Interviewer: The target is a phage gp6-like head-tail connector protein from Burkholderiaceae: MSDLITLAQAKAQLRITDTDSDTELADLIMAASAIVVGYLKTEAAATYTAATVPAHIRTSVLLVLASLYEDREGANDPIGPAVQSLLMRDRDPALV

The starting binder is a nanobody: QLQLVESGGGLVQAGGSMRLSCAASGFTYPFWMGWHRQAPGKQRELVAKIFAGSTDYDDSVKGRFTISRDNTKNTVYLQMNSLKVEDTAVYYCAARVYRDLSWTDYWGQGTQVTVSS

Folding the sequences together gives this model.
Amino acid sequence: MSDLITLAQAKAQLRITDTDSDTELADLIMAASAIVVGYLKTEAAATYTAATVPAHIRTSVLLVLASLYEDREGANDPIGPAVQSLLMRDRDPALV
Amino acid sequence: QLQLVESGGGLVQAGGSMRLSCAASGFTYPFWMGWHRQAPGKQRELVAKIFAGSTDYDDSVKGRFTISRDNTKNTVYLQMNSLKVEDTAVYYCAARVYRDLSWTDYWGQGTQVTVSS
């Protein structure tokens, strides 16, 4: 499974302009991508790259990234109502 | 399924060094990974954890232990230097993963570390 967003996209989402958080963001990009792909559970989602990912899925990864960036302990659900709405028709229906 | 497999434990003399490894296998990237330990007759305690490049250590191991993570292999390492008899414990790898709409903690089976004087 590949990262679904670039470091530049992550920094733009969070309005970060320096390089101080680059290592942290790289880890969060991987985590956010994995969370969204795992939520979708489709074979197509497992094959996306940052270059091929549909825009609404990319937006979902960015929203998850922002949630993870602010939630250092993993206390909150990164798949919130906005992400659920964006992904509703793409999710594998076999898992309800 | 996510599985945590520890390796590297064993017997070592006080003052010595040892490196523990924990490989996470599965399709989900762990949010944080870390090490806990449980000495005989004591409660399990956090030793070190790593989250997005940031590390956190128990005061008793600062300066002696180093946690690191290789995200390409989903593997976390614990380099233990200047080992003391008090470090004798079962060391458990732990990971926090977002799965099925919730955060879930996973634990390895543990690896024994014995420090002899």
């Amino acid at each position: 499974m590949s990262d679904l967003i670039t470091l530049a996209q992550a920094k733009a989402q969070l309005r970060i302009t320096d390089t101080d958080s680059d290592t942290e963001l790289a880890d969060l990009i991987m985590a956010a991508s994995a969370i969204v792909v795992g939520y979708l559970k489709t074979e197509a989602a497992a094959t996306y790259t940052a270059a091929t990912v549909p825009a609404h899925i990319r937006t979902s990864v960015l929203l998850v990234l922002a949630s993870l960036y602010e939630d250092r302990e993993g206390a909150n659900d990164p798949i919130g109502p906005a992400v659920q709405s964006l992904l509703m028709r793409d999710r594998d229906p076999a898992l309800v | 399924q996510l599985q945590l497999v520890e390796s590297g434990g064993g017997l070592v003399q006080a003052g010595g060094s040892m490196r523990l490894s924990c490989a996470a296998s599965g399709f989900t990237y762990p949010f944080w990974m870390g090490w806990h330990r449980q000495a005989p007759g004591k409660q399990r305690e956090l030793v070190a954890k790593i989250f997005a490049g940031s590390t956190d250590y128990d005061d008793s191991v600062k300066g002696r232990f180093t946690i690191s993570r290789d995200n390409t292999k989903n593997t976390v390492y614990l380099q233990m230097n200047s080992l003391k008899v008090e470090d004798t414990a079962v060391y458990y790898c732990a990971a926090r993963v977002y799965r099925d709409l919730s955060w879930t903690d996973y634990w390895g089976q543990g690896t024994q570390v014995t420090v002899s004087s």

Where do they meet?

Designer: Numbering sequentially along each chain, the binder covers a helical face of the target, from Glu24 to Tyr39, and the stretch from Leu68 to Ile79, which is mostly loop. All the structures and binding outcomes here are computed, not measured.

Interviewer: Tighter or looser binding after A52R in the binder's CDR2?

Designer: Tighter, by prediction. Ala52 rests against target Glu24 and Leu28. Arginine forms a salt bridge with Glu24 and reaches the backbone of target Tyr69 with a hydrogen bond, which probably outweighs repulsion from target Arg72. This mutant becomes the baseline, the best design so far, on which the next is built.

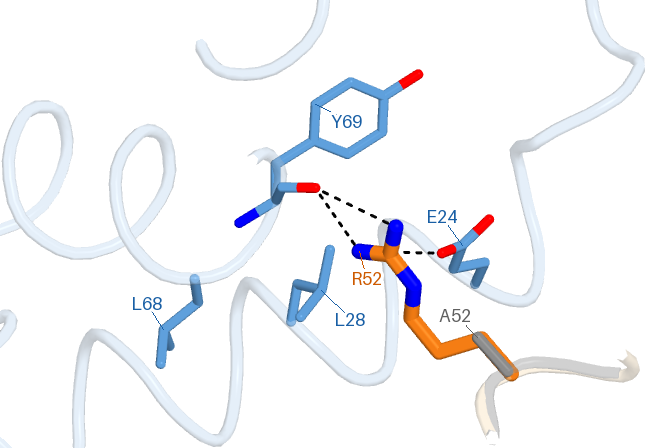
A52R near target Glu24 and Tyr69, with the old binder overlaid on the new pose, the old side chain gray, the new one orange and target residues blue. Dashes in these pictures mark polar contacts in a single prediction; the text counts only contacts that most of the models share.

Interviewer: Rate F51D, next door: helps, hurts, or neutral?

Designer: It hurts predicted binding badly. Phe51 lies against target Asp71 and Arg72, whereas the mutant has no reliable placement. Swapping a nonpolar ring for an acid beside another acid is a plausible cause.

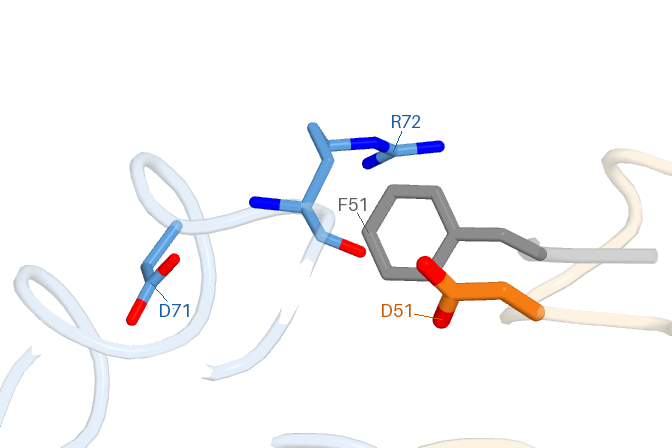
F51D beside target Asp71 and Arg72.

Interviewer: Should I expect F31Y/R96H to leave binding intact, or change it?

Designer: Expect a change for the better. In CDR1, Phe31 only packs against the target, while Tyr31 adds hydrogen bonds to the backbone of target Asp71 and Arg72. In CDR3, His96 keeps arginine's bond to the target backbone at Gly74 but not at Glu73. Neither mutation can be credited alone, and both enter the baseline.

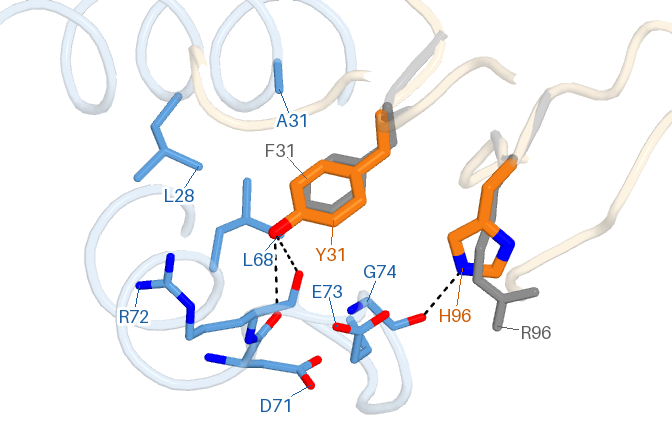
F31Y/R96H by target Asp71 through Gly74, with the old binder overlaid on the new pose.

Interviewer: Does W103H strengthen binding?

Designer: No, predicted binding gets much weaker. Trp103 in CDR3 covers target Leu68, Gly74, Ala75 and Pro78, and hydrogen-bonds to the loop's backbone at Gly74 and Asn76. The mutant cannot be placed with confidence, perhaps because histidine is too small to do both jobs.

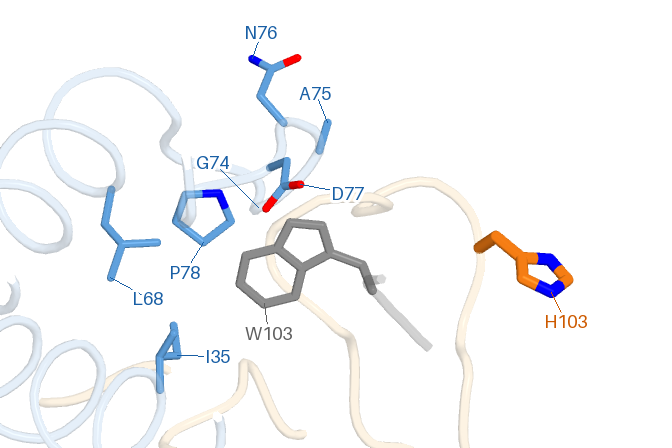
W103H laid onto the earlier pose, among target Leu68, Gly74, Asn76 and Pro78.

Interviewer: Is R52H/Y98M a worse binder than the baseline?

Designer: Yes, far worse in the model. It gives up Arg52, with its salt bridge to target Glu24, and CDR3's Tyr98, which lies against target Ile35, Pro78 and Ile79 and hydrogen-bonds to target Asp77. No dependable pose emerges, and either loss could be responsible.

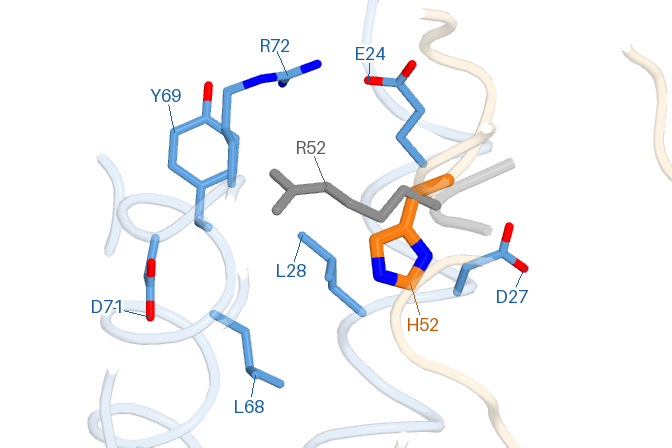
R52H near target Glu24, Leu68 and Tyr69.

Interviewer: Tighter or looser after G53Y/Y98N?

Designer: Much looser, as computed. Gly53 in CDR2 only grazes target Thr23, Glu24 and Asp27, so tyrosine may crowd that spot, while asparagine removes the ring at binder position 98. The mutant's pose is too uncertain to read contacts from, and the two effects cannot be separated.

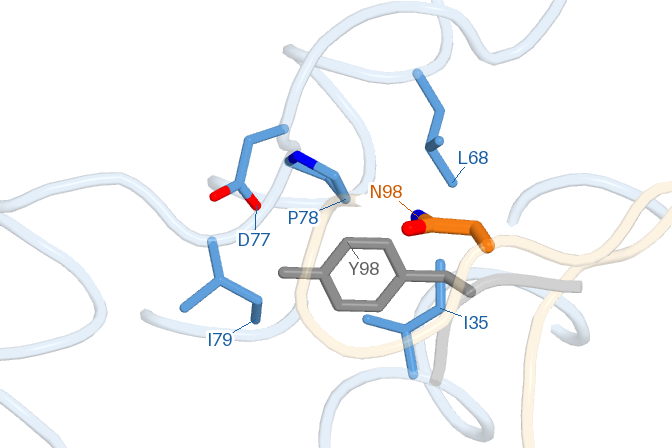
Y98N laid onto the earlier pose, near target Ile35, Asp77 and Pro78.

Interviewer: How does Y29M in CDR1 rate?

Designer: It hurts predicted binding. Tyr29 hydrogen-bonds to target Asp27 and spreads over that helix's Met30 and Ala31. Methionine keeps only the Met30 contact, suggesting that a ring covers this surface better.

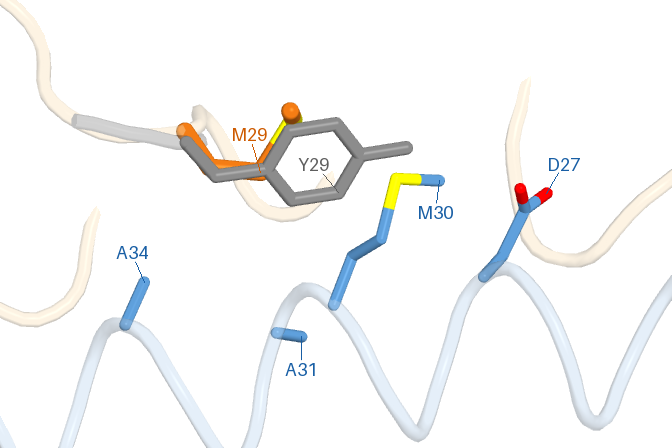
Y29M against target Asp27, Met30 and Ala31.

Interviewer: Should L101R in CDR3 leave binding intact, or change it?

Designer: Leave it intact, the model says. Leu101 touches target Tyr39. Arginine keeps that contact, reaches target Ile79 and forms a salt bridge with target Asp77, but binder Tyr29 loses hold of target Asp27 and Ala31. Gains and losses may cancel, and the baseline keeps leucine.

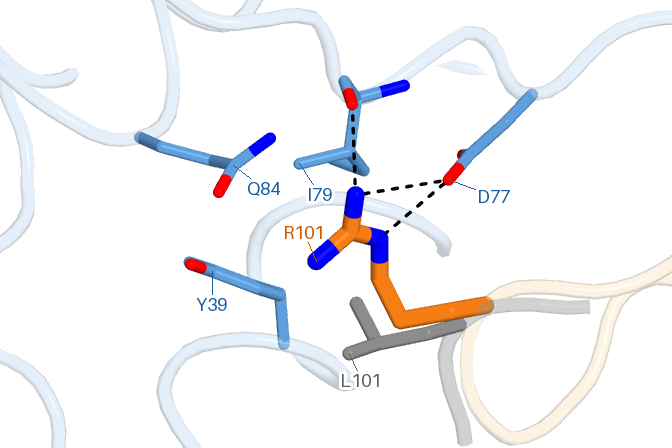
L101R near target Tyr39, Asp77 and Ile79.

Interviewer: Does L101I strengthen binding?

Designer: No, computed binding gets weaker. Isoleucine only brushes target Tyr39, where leucine sits against it, and binder Trp103 loses target Ala75. Branching closer to the backbone probably fits less well here.

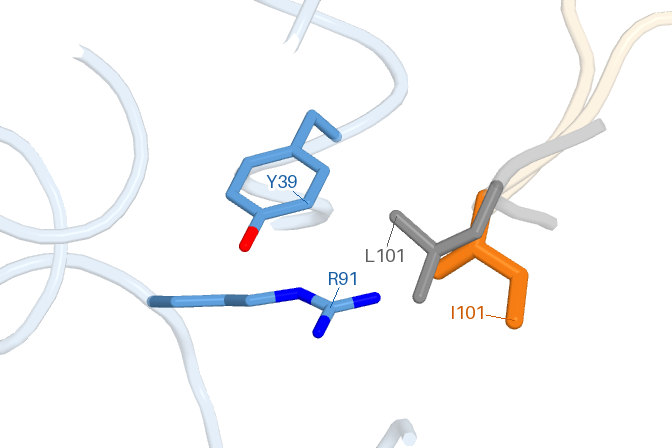
L101I with target Tyr39 and Arg91.

Interviewer: Is Y29P/R52F/D100N worse than the baseline?

Designer: Yes, it is predicted to bind far worse. Pro29 has no lasting contact with the helix that tyrosine covers. Phe52 still touches target Glu24 but cannot form arginine's salt bridge, and CDR3's Asn100 loses aspartate's bridge to target Lys41. The whole pose shifts, and no single mutation can take the blame.

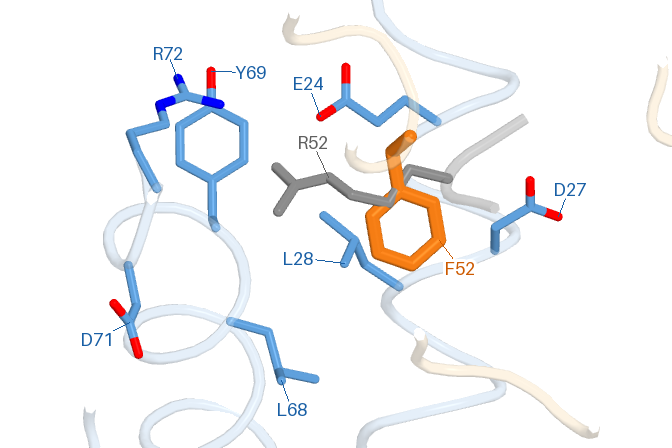
R52F near target Glu24, Asp27 and Leu28.

Interviewer: Tighter or looser after T28L in CDR1?

Designer: Tighter, as modelled. Threonine hardly reaches target Ala34, while leucine settles against target Ala34 and Val37. The longer, nonpolar side chain likely buries more of this hydrophobic patch. It joins the baseline.

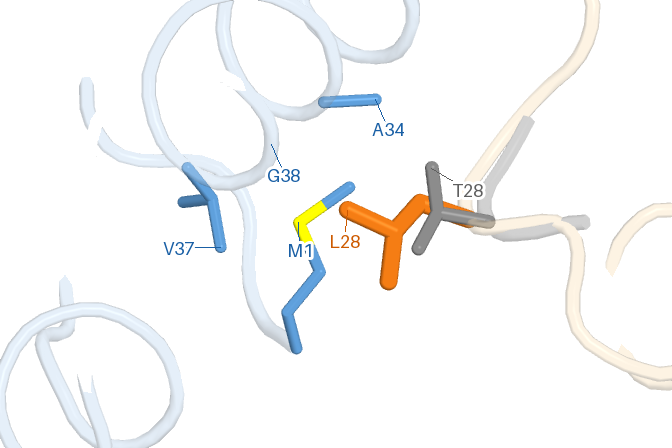
T28L beside target Ala34 and Val37.

Interviewer: Does L101W help, hurt, or do neither?

Designer: It hurts predicted binding severely. In this baseline, Leu101 contacts target Tyr39 and Ile79. Tryptophan keeps only Tyr39, and binder Arg52 loses contacts with target Asp27 and Arg72, so the bulky ring may disturb the wider fit.

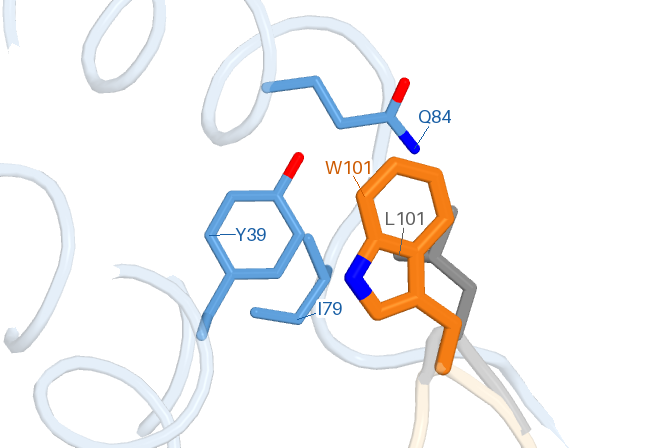
L101W near target Tyr39 and Ile79.

Interviewer: Should I expect Y29F/W32Y/F51I to change binding?

Designer: Yes, the predicted change is for the better. Phe29 stays on target Met30 and Ala31 without tyrosine's bond to target Asp27. Position 32 in CDR1 just skims target Glu73 either way. Ile51 keeps phenylalanine's contact with target Arg72 and adds Glu73, while binder Asp56 gains a salt bridge to that arginine. All three mutations enter the baseline, their separate shares unknown.

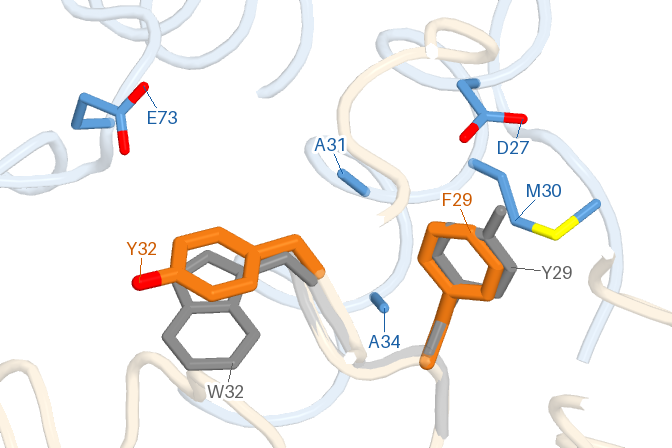
Y29F/W32Y with target Asp27, Met30, Ala31 and Glu73.

Interviewer: Does L28P strengthen the binder's hold?

Designer: No, modelled binding gets much weaker. Proline keeps leucine's contact with target Ala34 but misses target Val37, and binder His96 no longer rests on target Gly74. Proline's rigid backbone may also distort CDR1.

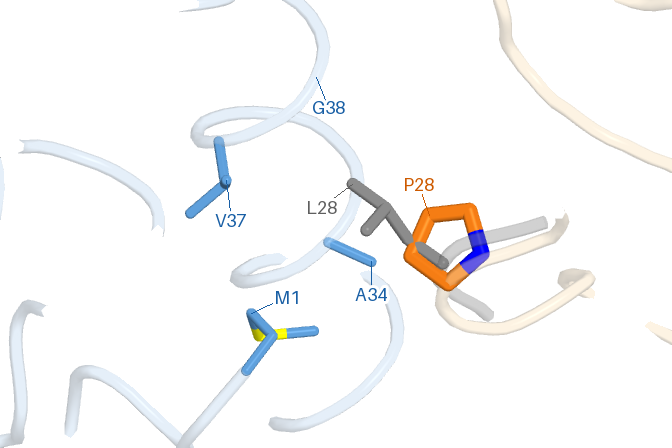
L28P beside target Ala34 and Val37.

Interviewer: Is I51R a worse binder than the baseline?

Designer: Yes, far worse by prediction. Arginine turns isoleucine's packing against target Glu73 into a salt bridge, but binder Asp56 loses its own bridge to target Arg72. That trade hardly explains so large a drop. Since aspartate also fares badly at position 51, I infer a preference for nonpolar side chains.

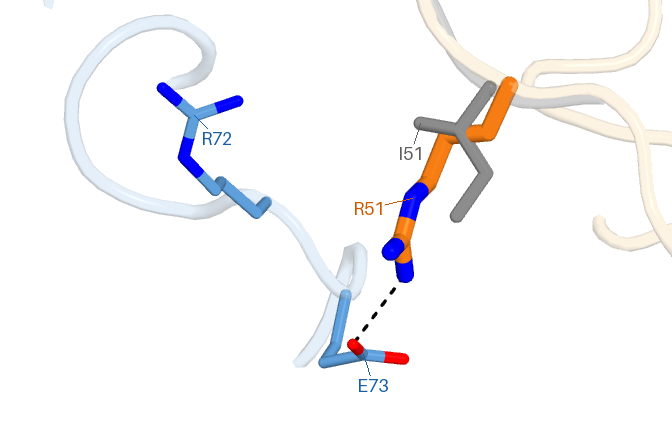
I51R beside target Arg72 and Glu73.

Interviewer: Tighter or looser after G53Y/L101N?

Designer: Much looser in the model. Tyr53 hydrogen-bonds to target Asp27, as glycine's backbone does in the baseline, and adds packing against target Thr23 and Glu24. However, Asn101 loses target Ile79, and binder Leu28 leaves its hydrophobic patch. Either mutation, or both, could be at fault.

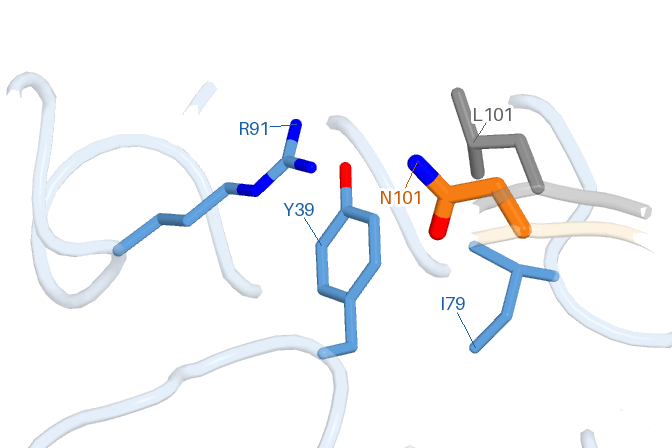
L101N near target Tyr39 and Ile79.

Interviewer: Rate Y31S: helps, hurts, or neutral?

Designer: It hurts computed binding greatly. Serine still hydrogen-bonds to the target loop's backbone, but tyrosine's packing against target Ala31, Leu68, Arg72 and Gly74 disappears, and binder Leu28 loses its contacts. Hydrogen bonds apparently cannot replace the ring.

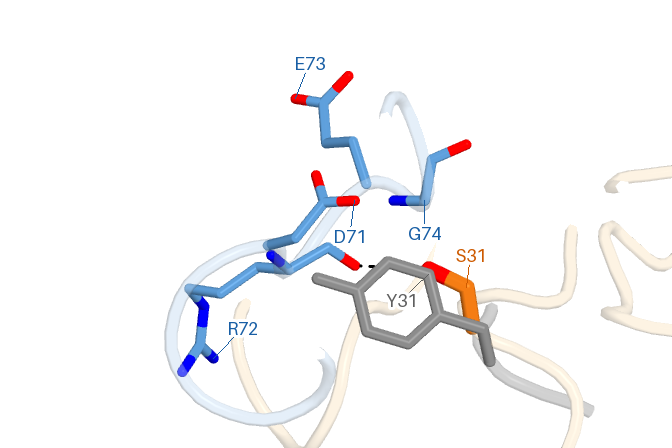
Y31S by target Asp71 through Gly74, with the old binder overlaid on the new pose.

Interviewer: Which design comes out best overall?

Designer: The one carrying T28L/Y29F/F31Y/W32Y/F51I/A52R/R96H, predicted to bind far better than the start, with a confidently modelled interface: QLQLVESGGGLVQAGGSMRLSCAASGFLFPYYMGWHRQAPGKQRELVAKIIRGSTDYDDSVKGRFTISRDNTKNTVYLQMNSLKVEDTAVYYCAAHVYRDLSWTDYWGQGTQVTVSS

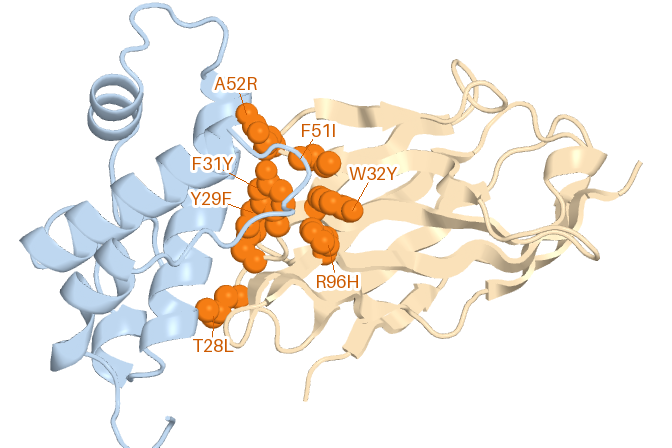
The final complex, with the target pale blue, the binder pale orange and side chains that differ from the start as orange spheres.

Interviewer: So what does this target want from a binder?

Designer: Along the target's helical face, the predictions favor nonpolar cover: leucine at binder position 28, an aromatic ring at 29 and leucine at 101, where arginine is tolerated. Against the target loop, they favor rings that both pack and hydrogen-bond, namely binder Tyr31, Trp103 and probably Tyr98, along with a nonpolar residue at 51.

Among charges, they favor binder Arg52 opposite target Glu24. The best design also pairs binder Lys49, Asp56 and Asp100 with target Glu73, Arg72 and Lys41, respectively, though no mutant isolates those bridges.

In the binder, the predictions argue against proline at 28, charge at 51, smaller side chains at 31 or 103, isoleucine or tryptophan at 101 and, less certainly, bulk at 53. An added salt bridge is no guarantee of improvement when it costs contacts elsewhere.